Side-chain requirements for a nanobody against a DUF4219 protein

A largely helical surface that mixes exposed aromatic rings with charged and polar groups poses a chemical problem: a binder must cover the nonpolar patches without burying polar neighbours that lack partners. The target here, a DUF4219 domain-containing protein from Araneus ventricosus, presented such a surface to a 123-residue nanobody. All structures were modelled, and every effect on binding is a prediction drawn from them.

Target sequence: MNMPAESSPFAFPKLDGSNYTSWKEDKKVVLMDRGCWSFIIEDKPCPEQATEKEKFEFDCRKQRCYTTIYQGIVKKFLPLIRHTTDGKEAWSILKQISNQPPKPD

Starting nanobody: QVQLVESGGGLVQAGGSLRLSCAASESSSFIEGMGWFRQAPGPEREFVATILTIIGEAYYRNSVKGRFTISRDNAKNTVYLQMNNMKPEDTAVYYCAADFDALFEDESEATYWGQGTQVTVSS

Numbering runs sequentially along each chain rather than by an antibody scheme. Each variant was compared with its parent, the best design up to that point. Replacements were all in the nanobody, and target residues are identified as such.

(1) I55K/Y59W/F104I altered CDR2 and CDR3. I55 had touched target D59 and Q63, Y59 had hydrogen-bonded to target D59, and both Y59 and F104 had rested on target F56. Predicted binding was weaker, and the parent was kept. No reliable pose emerged to show which replacement was responsible.

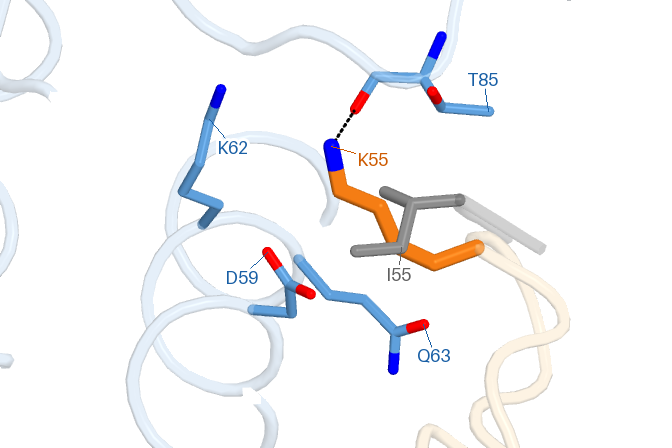
I55K near target D59, K62 and Q63, with the old side chain gray, the new one orange and target residues blue. Only one of the repeated predictions is pictured each time, with dashes for its possible hydrogen bonds; the discussion ignores those that don't recur across predictions.

(2) L52I/Y59R/F104Y changed residues that all met target F56, with L52 of CDR2 also reaching target D59 and C60. The variant scored far below the parent and was discarded. Its placement was uncertain, although disturbed packing around that ring is a plausible cause.

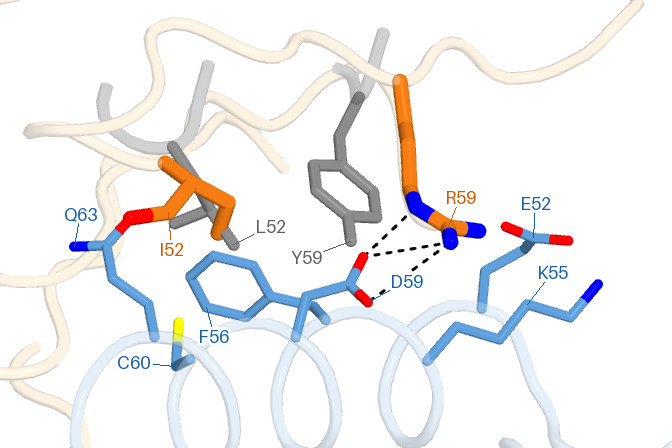
L52I and Y59R beside target F56, D59 and C60.

(3) L52I/D101A/L103G combined the same leucine replacement with changes in CDR3, where D101 had no steady contact and L103 only grazed target F56. Binding was predicted to weaken greatly, so the parent stayed. Without a dependable pose, altered packing could not be distinguished from a loosened loop.

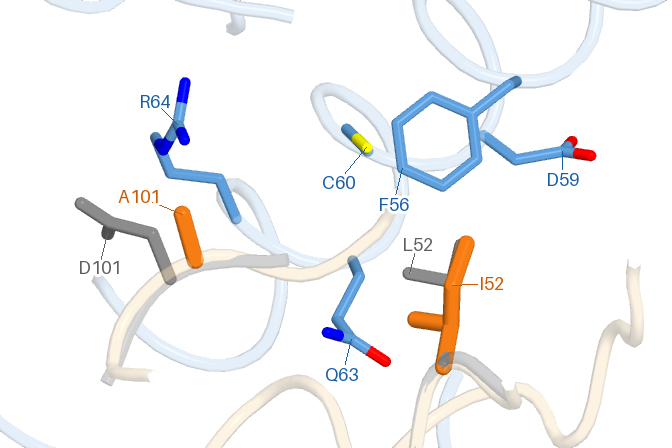
L52I and D101A, overlaid on the parent's pose, with target F56, C60 and R64.

(4) L52F/E57K/Y59W enlarged L52 and Y59, both on target F56, and reversed the charge of E57, which had paired with target K55 while lying near the like-charged target D59. This variant was predicted to bind much more weakly and was dropped. The model could not place it convincingly, leaving the effects of bulk and charge unresolved.

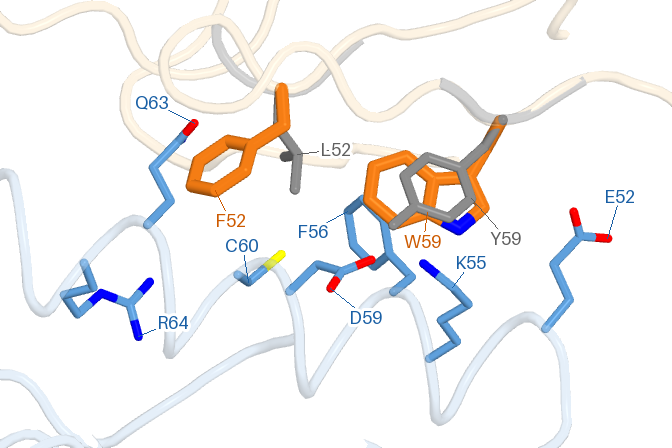
L52F and Y59W, overlaid on the parent's pose, with target K55, F56 and D59.

(5) L52I/D101W/A102W placed tryptophans in CDR3, where D101 had no steady partner and A102, like L52, lay against target F56 and C60. Predicted binding was much weaker, and the parent remained. No trustworthy pose was found; crowding was possible, but L52I was again a confounder.

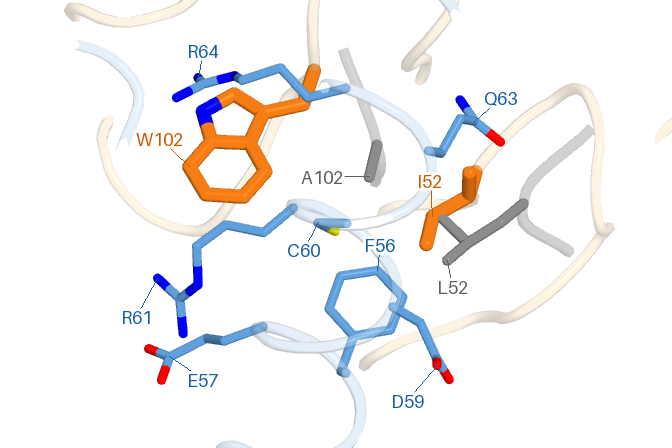
L52I and A102W near target F56, C60 and R64.

(6) E107R reversed the charge of a CDR3 residue with no steady target contact. It was predicted to strengthen binding and became the parent. The arginine found no lasting partner either, although the backbone of binder T53 gained a hydrogen bond to target Q63. Any benefit was presumably indirect, through loop shape or overall charge.

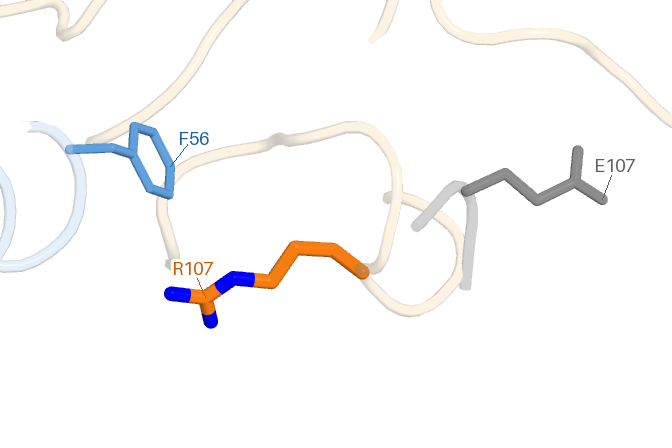
E107R and target F56, with the old binder overlaid on the new pose.

(7) F30Y/I54R/Y59W involved F30 of CDR1, on target F10 and Q71; I54, against target Q63, Y66, T67 and T85; and Y59, on target E52 and F56 and hydrogen-bonded to target D59. The variant scored far below its parent and was set aside. Y30 scarcely reached target Q71, R54 exchanged target T67 and T85 for Y70, and W59 lacked the hydrogen bond. The salt bridge to target K55 also disappeared. Any of these changes may have contributed.

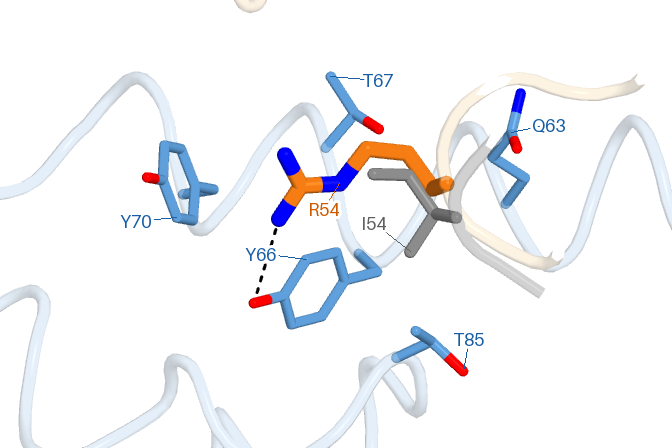
I54R among target Q63, Y66, Y70 and T85.

(8) L52F alone enlarged the leucine, which in this parent touched target D59 and C60. It was predicted to weaken binding greatly and was not retained. The ring additionally reached target F56 and Q63, while binder E57 lost its salt bridge to target K55. The extra contact evidently did not compensate for what was probably a poorer fit.

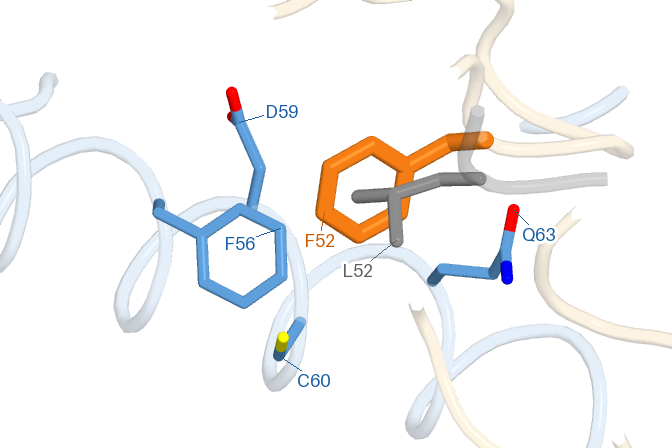
L52F against target F56, D59, C60 and Q63.

(9) F30N removed the ring lying on target F10 and Q71. Predicted binding was essentially unchanged, and the parent was kept. N30 only brushed target Q71. Elsewhere, polar links to target Q63, R64 and T67 were lost, while binder T50 met target F56 and the backbone of binder Y60 bonded to target E52. The ring thus appeared dispensable, perhaps because these shifts balanced.

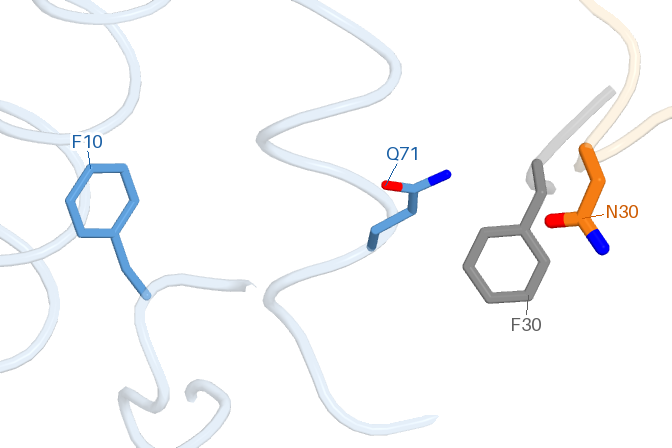
F30N beside target F10 and Q71.

(10) S29T/L52I/T53N changed S29, which touched target Y70 and bonded through its backbone to target Q71; L52, on target D59 and C60; and T53, whose backbone bonded to target Q63. The variant was predicted to bind far more weakly and was abandoned. Its pose was unresolved. Every variant containing L52I had fared poorly, but none isolated it.

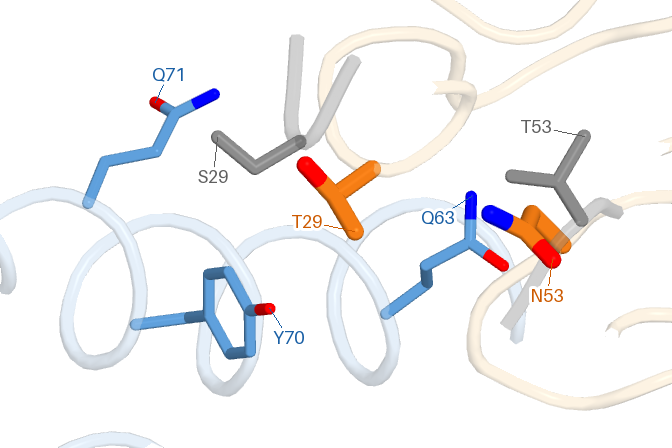
S29T and T53N, overlaid on the parent's pose, with target Q63, Y70 and Q71.

(11) E32Y/L52N/F104Y altered each CDR. E32 had formed a salt bridge with target R64, a hydrogen bond with target T67 and a backbone bond with target Q63; L52 had touched target D59 and C60, and F104 target F56. Predicted binding was far weaker, leaving the parent in place. No credible pose was available for apportioning the loss.

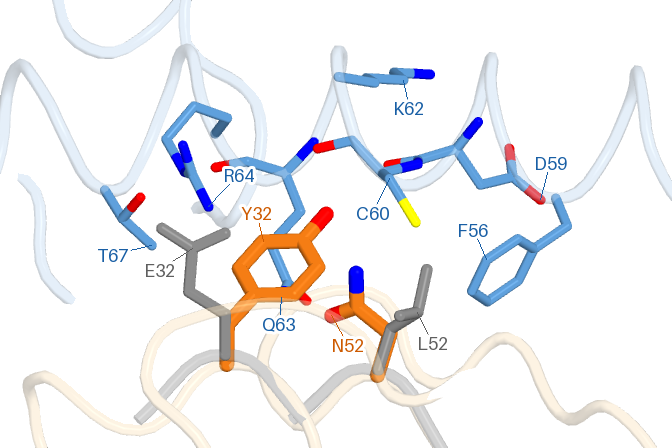
E32Y and L52N, overlaid on the parent's pose, with target C60, Q63, R64 and T67.

(12) E32F removed the carboxylate that engaged target R64 and T67. The variant was predicted to bind more tightly and was carried forward. F32 lay across target C60, Q63 and R64, preserving the backbone bond to Q63, and binder T50 gained contact with target F56. Covering this stretch of helix was probably worth more than a salt bridge competing with water. The earlier tyrosine, accompanied by other replacements, had not been a clean test of a ring here.

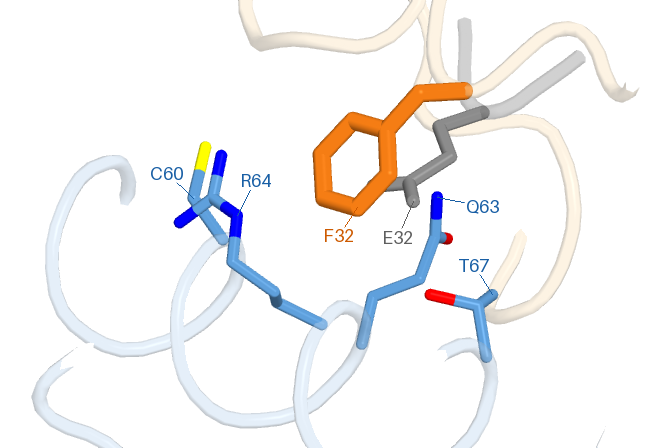
E32F with target C60, Q63, R64 and T67.

(13) F30L/E57S/A58T changed F30, now on target T67 and Q71; E57, close to the like-charged target D59; and A58, which had no steady contact. It scored above the parent and succeeded it. In a shifted pose, L30 met target T67 and Y70, S57 touched target F56 and hydrogen-bonded to target D59, and T58 grazed target F56. Binder F32 also reached target T67, and F104 target E57. Exchanging repulsion for a hydrogen bond plausibly helped, although no replacement could be credited individually.

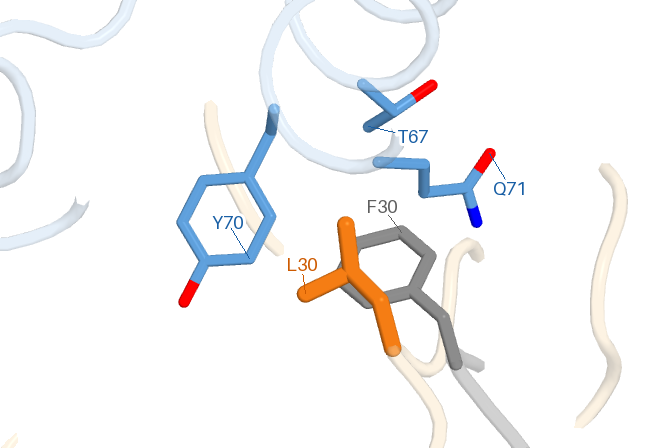
F30L near target T67, Y70 and Q71.

(14) S57F replaced the serine that touched target F56 and hydrogen-bonded to target D59. Predicted binding became much weaker, so serine was retained. The ring contacted only target D59, without a hydrogen bond. This suggested that the carboxylate preferred a small donor to nonpolar bulk.

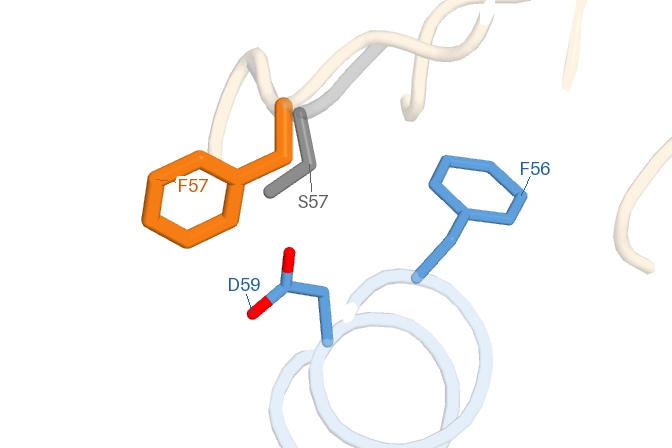
S57F beside target F56 and D59.

(15) I55L moved the branch point of a residue that rested on target Q63 and bonded to it through the backbone. The variant scored about level with the parent, which was kept. L55 preserved both interactions and also reached target D59 and K62. The backbone bond, available to either isomer, may have mattered more than the added contact.

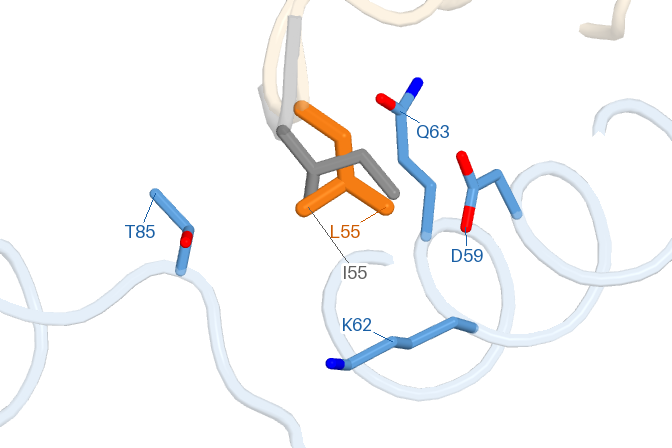
I55L near target D59, K62 and Q63.

(16) L52Q put an amide in place of the leucine lying on target F56, D59 and C60. It was predicted to weaken binding and was not adopted. Q52 kept these neighbours, added target Q63 and hydrogen-bonded to the backbone of target C60, but binder F32 lost its side-chain packing against target Q63 and R64. As with phenylalanine, a longer side chain seemed to disturb neighbouring interactions; burying the amide may have added a cost.

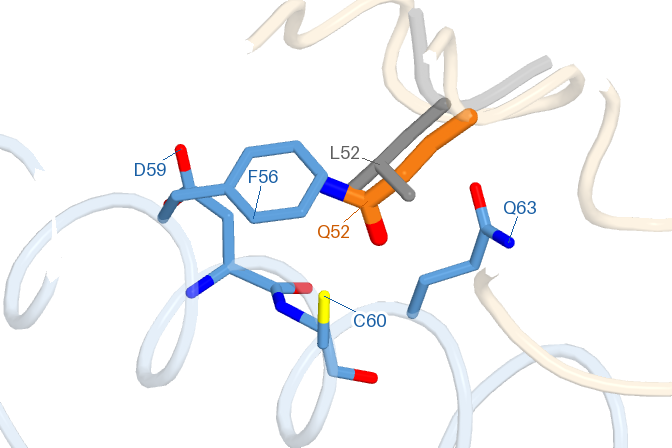
L52Q against target F56, D59, C60 and Q63.

The best design overall was variant 13, carrying F30L/E32F/E57S/A58T/E107R. It was predicted to bind far more tightly than the starting nanobody, with a confidently modelled interface.

Final nanobody: QVQLVESGGGLVQAGGSLRLSCAASESSSLIFGMGWFRQAPGPEREFVATILTIIGSTYYRNSVKGRFTISRDNAKNTVYLQMNNMKPEDTAVYYCAADFDALFEDRSEATYWGQGTQVTVSS

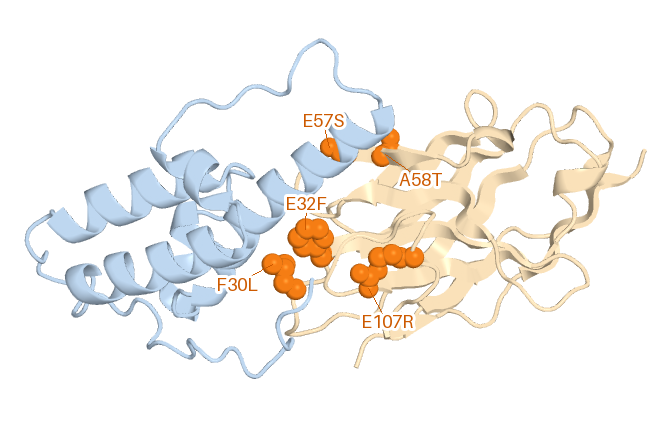
The final complex, with the target pale blue, the binder pale orange and side chains differing from the start as orange spheres.

For this target, the predictions favored nonpolar cover along the helix, with selected polar partners. Target F56 was surrounded by binder T50, L52, S57, Y59 and F104, while binder A102 met target C60. Leucine suited binder position 52, phenylalanine position 32, and a small hydrogen-bond donor position 57, opposite target D59. Target Q63 anchored the backbones of binder residues 32, 54 and 55. Binder K65 and D101 formed salt bridges with target E52 and R64, respectively, though neither was tested alone. Binder position 30 needed no ring, position 55 accepted either aliphatic isomer, and position 107 favored arginine over glutamate without a steady contact. The predictions argued against aromatic bulk at binder positions 52 and 57, glutamine at 52 and, less certainly, an acid facing target D59. Additional contacts alone did not ensure stronger predicted binding.